# Side-chain swaps in an antibody against an FeoA-like domain

An arginine gripped by antibody aspartates marks this site, where charged helices lie beside a largely nonpolar strand. The target is a ferrous iron transporter FeoA-like domain-containing protein from Verrucomicrobiota, and the binder is an antibody Fv. Every structure and binding effect here is computed rather than measured.

Target sequence: MSPQPDLPTTLRKAQIGENLQLLQLDGEPAFCQRLREMGLCESVCLRKVSDGACLICLVRGVRLALSRRLADKIIVTSHSTNGAV

Starting design: VH: QVQLVQSGAEVKKPGASVKVSCKASGYTFTDYDIHWVRQAPGQGLEWMGTIDTDYGETNYAQKFQGRVSMTRDTSTSTVYMELSSLRYEDTAVYYCARLVLSGGGDVSPGPFLYFDYWGQGTLVTVSS VL: QSVLTQPASVSGSPGQSITISCTGTSSDVDLINYVSWYQQHPGKAPKLMIYEVSKRPSGVSSRFSGSKSGNTASLTISGLQAEDEADYYCFSNKNGKYFVFGGGTKLTVL

Numbering runs sequentially along each chain. At the start, heavy-chain Asp33 and Asp52 pair with that arginine, target Arg68, while the CDR-H3 loop lies along target Ala65 to Ser67. Each variant is compared with the working design, meaning the best so far.

## Heavy-chain L101V

Q: Is the L101V variant a stronger binder than the working design?

A: No, it is predicted to be much weaker. Heavy-chain Leu101, in CDR-H3, rests against target Ala65, Leu66 and Ser67. With valine, no reliable binding arrangement emerges, so the shorter side chain may lack the necessary reach.

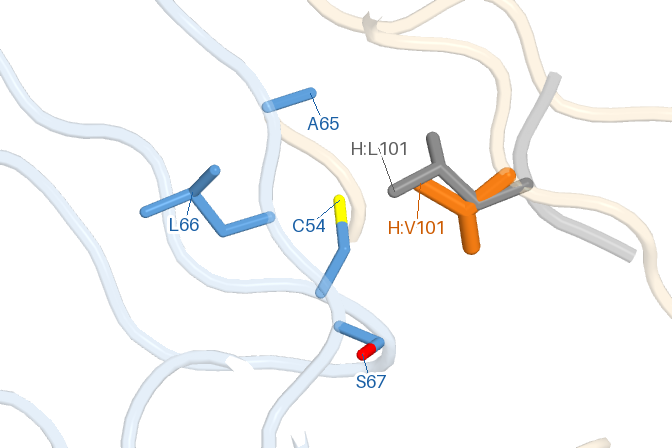
Heavy-chain L101V, old side chain gray and new orange, with target Cys54, Ala65, Leu66 and Ser67 in blue. Here and below, any dashes link polar atoms that lie close in one sampled model; only those that persist from model to model count as bonds in the text.

## Heavy-chain L113T

Q: Relative to the working design, is the L113T variant tighter or looser?

A: Looser, by prediction. Heavy-chain Leu113, late in CDR-H3, lies against target Cys54, which the smaller, polar threonine only grazes. Despite new packing elsewhere, heavy-chain Asp52 loses its salt bridge to target Arg12. Nonpolar bulk seems useful here.

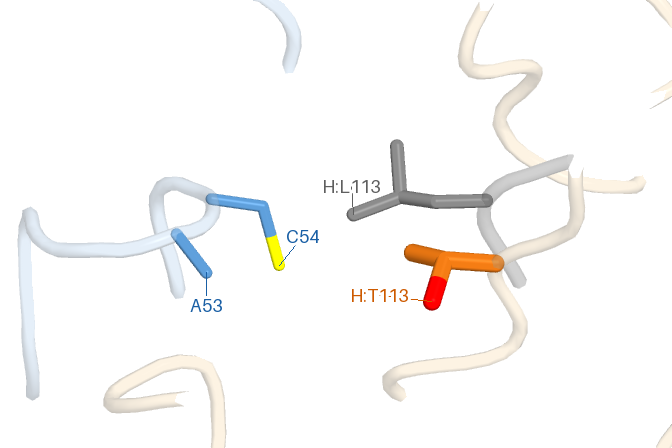
Heavy-chain L113T with target Ala53 and Cys54.

## Heavy-chain L101E

Q: Is the antibody a worse binder after L101E?

A: Yes, it is expected to bind far worse. The glutamate hydrogen-bonds to target Ser67 and touches Leu70, but it gives up Ala65 and Leu66, and the antibody docks differently. Like valine, it apparently cannot replace leucine's nonpolar cover of the strand.

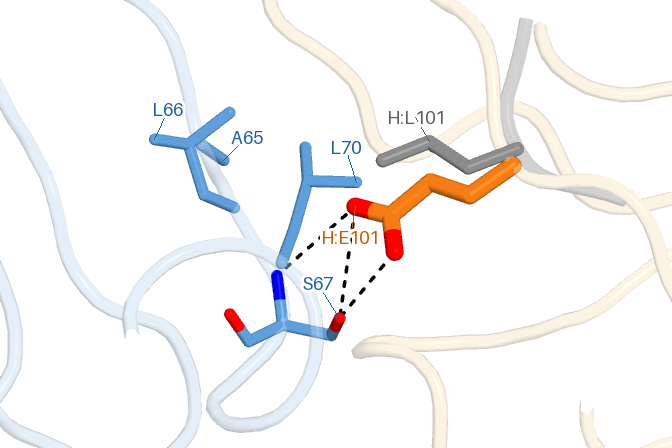
Heavy-chain L101E with target Ala65, Leu66, Ser67 and Leu70, the old binder laid onto the new pose.

## Heavy-chain S108H

Q: Does S108H make the antibody a better binder?

A: No, a worse one in the model. Serine and histidine both bond backbone to backbone with target Ala65. Nearby, however, heavy-chain Asp106 loses its backbone bond to target Ser67 and its salt bridge to Arg69. The larger side chain may reseat CDR-H3 at a cost that new contacts elsewhere do not repay.

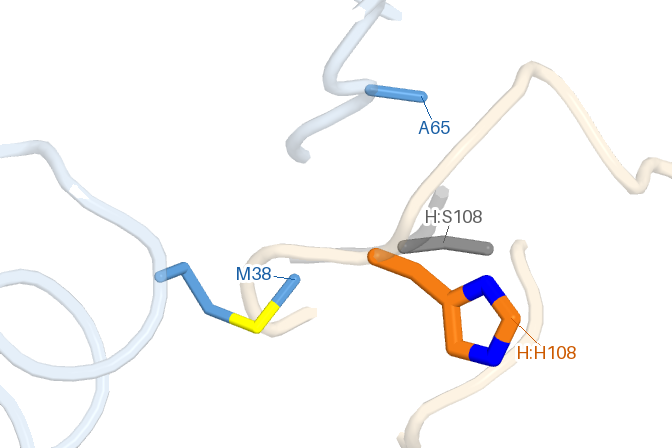
Heavy-chain S108H with target Met38 and Ala65.

## Heavy-chain D106L

Q: What is the predicted effect of D106L on binding?

A: Neutral. Leucine keeps the aspartate's contact with target Phe31 and its backbone bond to Ser67, while dropping Leu70 and the Arg69 salt bridge. That charge pair looks dispensable. The starting design remains the working design.

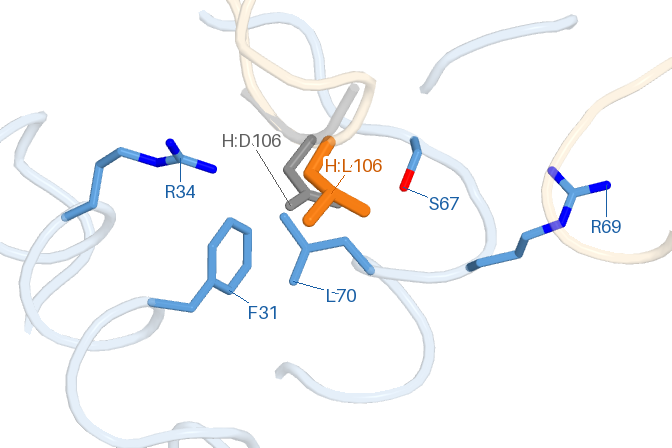
Heavy-chain D106L with target Phe31, Arg34, Ser67, Arg69 and Leu70.

## Heavy-chain L101F, G105L and D106G

Q: Is the variant with L101F, G105L and D106G a stronger binder than the working design?

A: Yes, it is predicted to be stronger, and it becomes the working design. Heavy-chain Phe101 keeps leucine's contacts and extends to target Cys54, while heavy-chain Leu113 moves from Cys54 to target Ala53. Position 105, formerly skimming target Ser67 and Arg69, now brushes Phe31 and Leu70. Heavy-chain Gly106 retains only the backbone bond to target Ser67. Broader nonpolar cover may help, but no single swap can be credited.

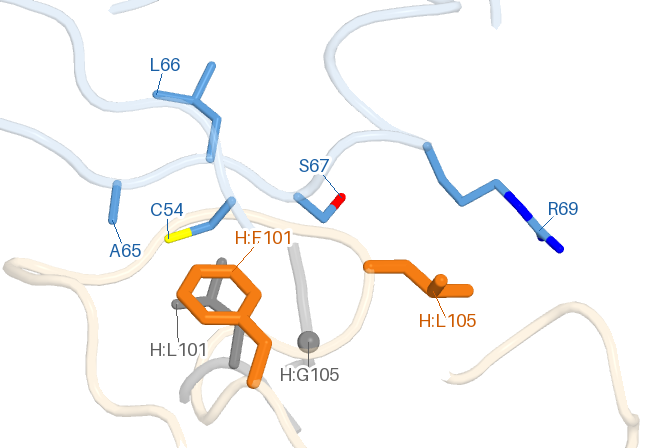
Heavy-chain L101F and G105L with target Cys54, Ala65, Leu66, Ser67 and Arg69.

## Heavy-chain D52E

Q: Is the D52E variant tighter or looser than the working design?

A: Neither; its predicted affinity is about the same. In CDR-H2, the longer glutamate keeps the salt bridge to target Arg12 and still leans on Arg68, though without pairing with it. Heavy-chain Asp54 now pairs with both arginines, which may compensate.

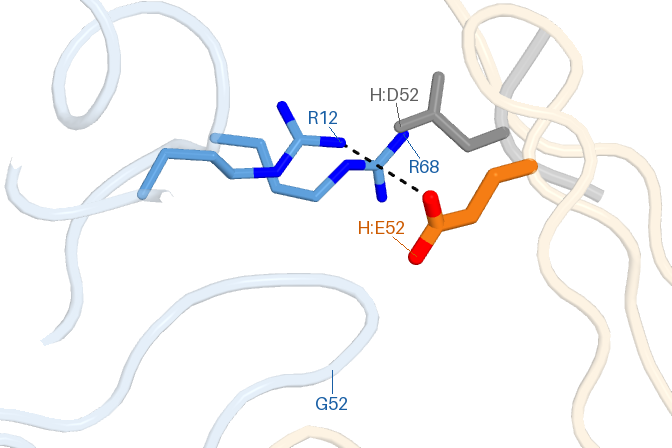
Heavy-chain D52E with target Arg12, Gly52 and Arg68.

## Heavy-chain G106A

Q: Is the antibody a worse binder after G106A?

A: Yes, far worse by prediction. The backbone bond at position 106 moves from target Ser67 to Ala65, which heavy-chain Ser108 releases, and heavy-chain Gly104 takes over Ser67. The loop has slipped along the strand. Aspartate and leucine fitted here earlier, so the apparent need for glycine probably arises with heavy-chain Phe101 and Leu105 in place.

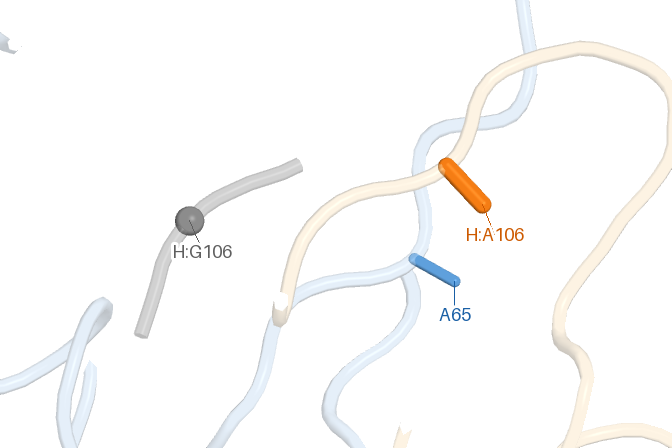
Heavy-chain G106A with target Ala65, the old binder laid onto the new pose.

## Heavy-chain Y55E and S108V, light-chain F99H

Q: Do Y55E, S108V and F99H together make a better binder?

A: No, a worse one in the model. Heavy-chain Tyr55, in CDR-H2, lies against target Arg12 and Asp72 and hydrogen-bonds to the latter; glutamate keeps only Arg12. Heavy-chain Val108 preserves the backbone bond to target Ala65, but heavy-chain Gly106 loses its own to Ser67. Light-chain position 99 grazes target Ala53 either way. The blame cannot be apportioned.

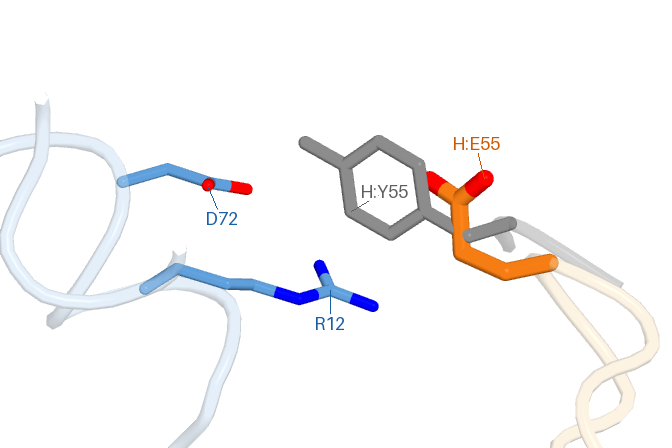
Heavy-chain Y55E with target Arg12 and Asp72.

## Heavy-chain G104E

Q: What is the predicted effect of G104E?

A: Positive, and the swap joins the working design. Heavy-chain Gly104 has no lasting contact, whereas glutamate forms a salt bridge with target Arg34 and lies against Met38. Its length and charge seem well suited to this helix. In this design, heavy-chain Leu105 also nestles against target Phe31, Arg34, Leu35 and Met38.

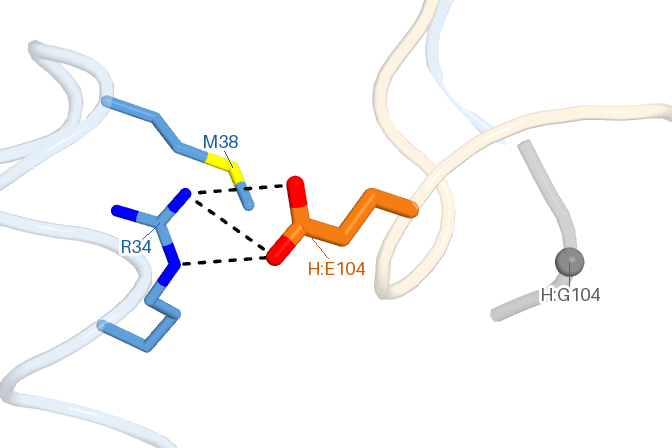
Heavy-chain G104E with target Arg34 and Met38, the old binder laid onto the new pose.

## Heavy-chain E104G, L105V and P111G

Q: Is the variant with E104G, L105V and P111G a stronger binder than the working design?

A: No, it is predicted to be much weaker. Position 104 loses target Arg34 and Met38, and position 105 trades its helix packing for a backbone hydrogen bond to target Ser67. Position 111 leaves target Ile56 and merely skims Cys54 and Ala65. Undoing G104E probably contributes, but the other swaps' shares are unknown.

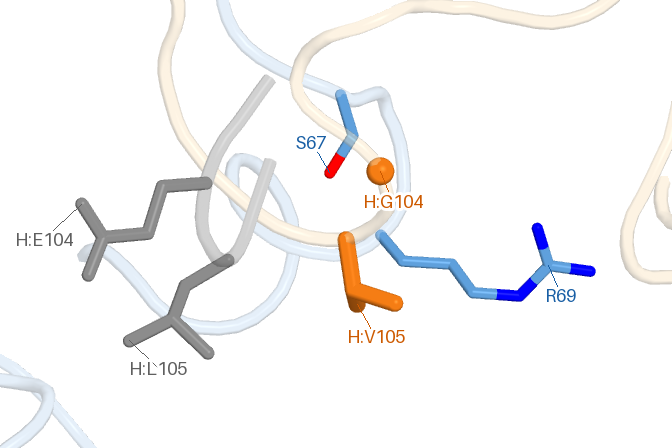
Heavy-chain L105V and E104G with target Ser67 and Arg69, the old binder laid onto the new pose.

## Heavy-chain Y55K, light-chain D30E and S54T

Q: Is the variant with Y55K, D30E and S54T tighter or looser?

A: Much looser, by prediction. Heavy-chain Lys55 abandons the tyrosine's partners, target Arg12 and Asp72, to pair with target Asp51. The antibody shifts, and heavy-chain Asp52 loses its Arg12 salt bridge. Neither light-chain position touches the target steadily, before or after, so suspicion falls on the lysine.

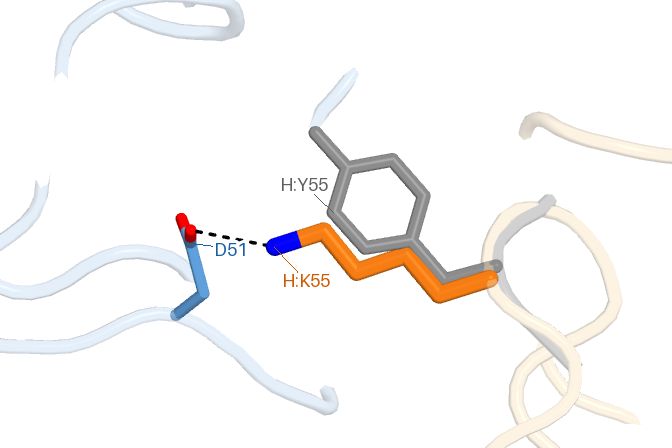
Heavy-chain Y55K with target Asp51, the old binder laid onto the new pose.

## Heavy-chain Y55K

Q: Is the antibody a worse binder after Y55K alone?

A: Yes, it is expected to bind far worse. The lysine again pairs with target Asp51 and the antibody shifts, parting heavy-chain Glu57 from target Arg12 and heavy-chain Glu104 from target Arg34. A flexible positive side chain seems a poor substitute for a ring that sits against arginine and bonds to aspartate.

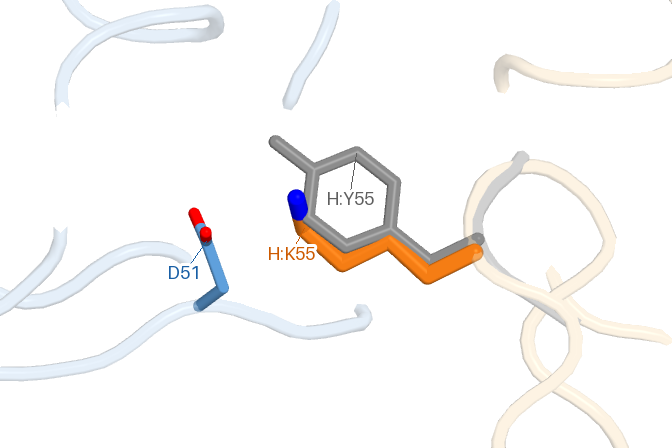
Heavy-chain Y55K with target Asp51, the old binder laid onto the new pose.

## Heavy-chain G106T

Q: Does G106T make the antibody a better binder?

A: No, a much worse one in the model. As with alanine, the backbone bond slides from target Ser67 to Ala65. The antibody shifts, and heavy-chain Glu104 leaves target Arg34 for Ser67. This version of the loop appears to depend on glycine's small size or flexibility.

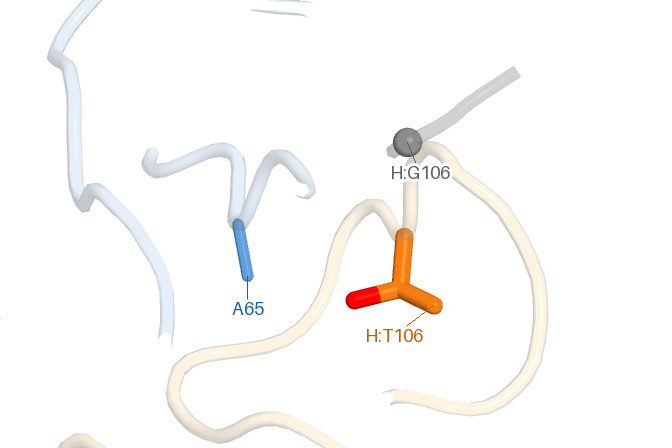
Heavy-chain G106T with target Ala65, the old binder laid onto the new pose.

## Light-chain D30E

Q: What is the predicted effect of D30E?

A: Neutral. Neither acid at this CDR-L1 position holds the target steadily. The salt bridge from heavy-chain Glu57 to target Arg12 lapses without apparent cost.

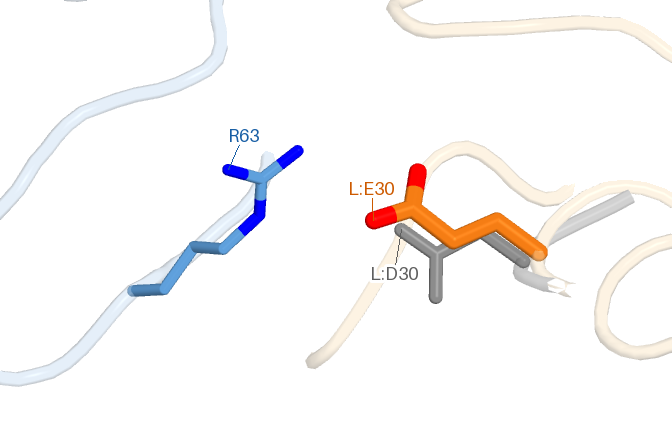
Light-chain D30E with target Arg63.

## Heavy-chain Y55K and E57D, light-chain D30E

Q: Is the variant with Y55K, E57D and D30E a stronger binder than the working design?

A: No, it is predicted to be much weaker. The antibody shifts as heavy-chain Lys55 again pairs with target Asp51, this time also nearing the like-charged target Lys48. Heavy-chain position 57 loses target Arg12, and light-chain position 30 stays clear. Y55K alone does similar damage, making it the likely cause.

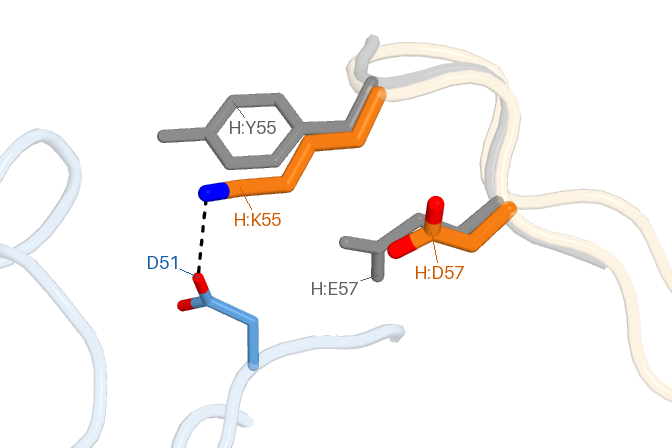
Heavy-chain Y55K and E57D with target Asp51, the old binder laid onto the new pose.

## Heavy-chain E57D

Q: Is the E57D variant tighter or looser than the working design?

A: Neither; its predicted affinity roughly matches. The shorter acid loses glutamate's salt bridge to target Arg12. Heavy-chain Asp52 still pairs with that arginine, which may make the lost bridge redundant.

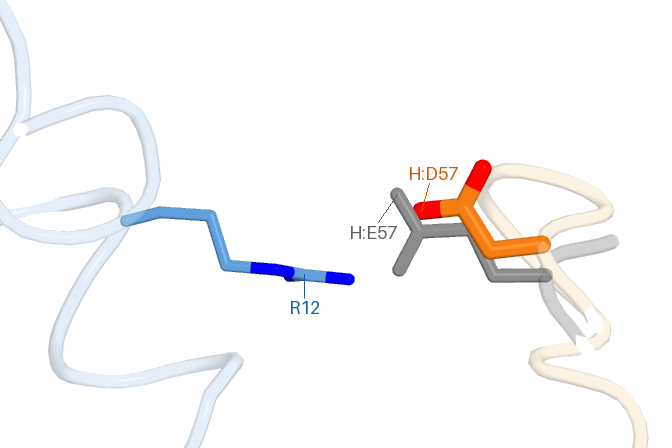
Heavy-chain E57D with target Arg12.

## Light-chain P57A

Q: Is the antibody a worse binder after P57A?

A: No, it is expected to bind about the same. This CDR-L2 position makes no lasting contact as proline or alanine. Heavy-chain Glu57 again lets go of target Arg12, for reasons the contacts do not explain.

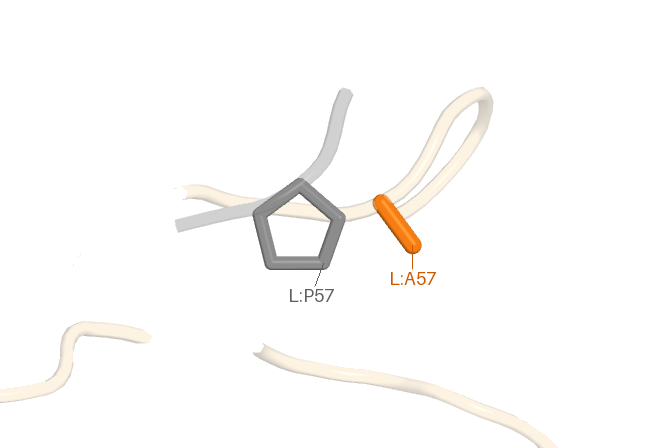
Light-chain P57A, with no target residue close enough to draw.

## The final design

The best design carries heavy-chain L101F, G104E, G105L and D106G, all in CDR-H3. It is predicted to bind far better than the start, with a confidently modelled interface.

Final design: VH: QVQLVQSGAEVKKPGASVKVSCKASGYTFTDYDIHWVRQAPGQGLEWMGTIDTDYGETNYAQKFQGRVSMTRDTSTSTVYMELSSLRYEDTAVYYCARLVFSGELGVSPGPFLYFDYWGQGTLVTVSS VL: QSVLTQPASVSGSPGQSITISCTGTSSDVDLINYVSWYQQHPGKAPKLMIYEVSKRPSGVSSRFSGSKSGNTASLTISGLQAEDEADYYCFSNKNGKYFVFGGGTKLTVL

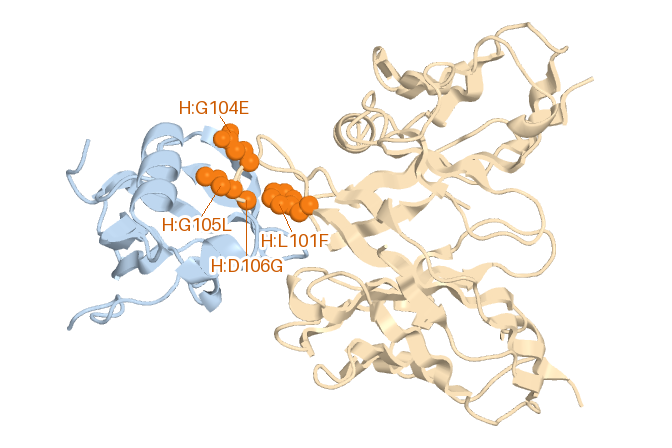
The whole final complex, target pale blue and binder pale orange, with side chains that differ from the start as orange spheres.

## What this target wants

The predictions favor a CDR-H3 held along the target strand by backbone bonds, from heavy-chain Gly106 to target Ser67 and heavy-chain Ser108 to target Ala65. Around these they favor nonpolar bulk: a large side chain at heavy-chain 101 over target Ala65 to Ser67, and leucine at heavy-chain 113 near target Ala53 and Cys54. At the helix, they favor glutamate at heavy-chain 104 for target Arg34. Heavy-chain Leu105 packs beside it, though its contribution is never isolated.

Across the site, they favor heavy-chain Tyr55 against target Arg12 and Asp72, with an acid at heavy-chain 52 near the arginines. The length of the acids at heavy-chain 52 and 57 matters little, as do the swaps tried alone in the light chain.

On the heavy chain, the predictions argue against valine or glutamate at 101, threonine at 113, histidine at 108, lysine at 55, and alanine or threonine at 106 in the remodelled loop. A new salt bridge or hydrogen bond tends not to pay when it comes with a displaced antibody.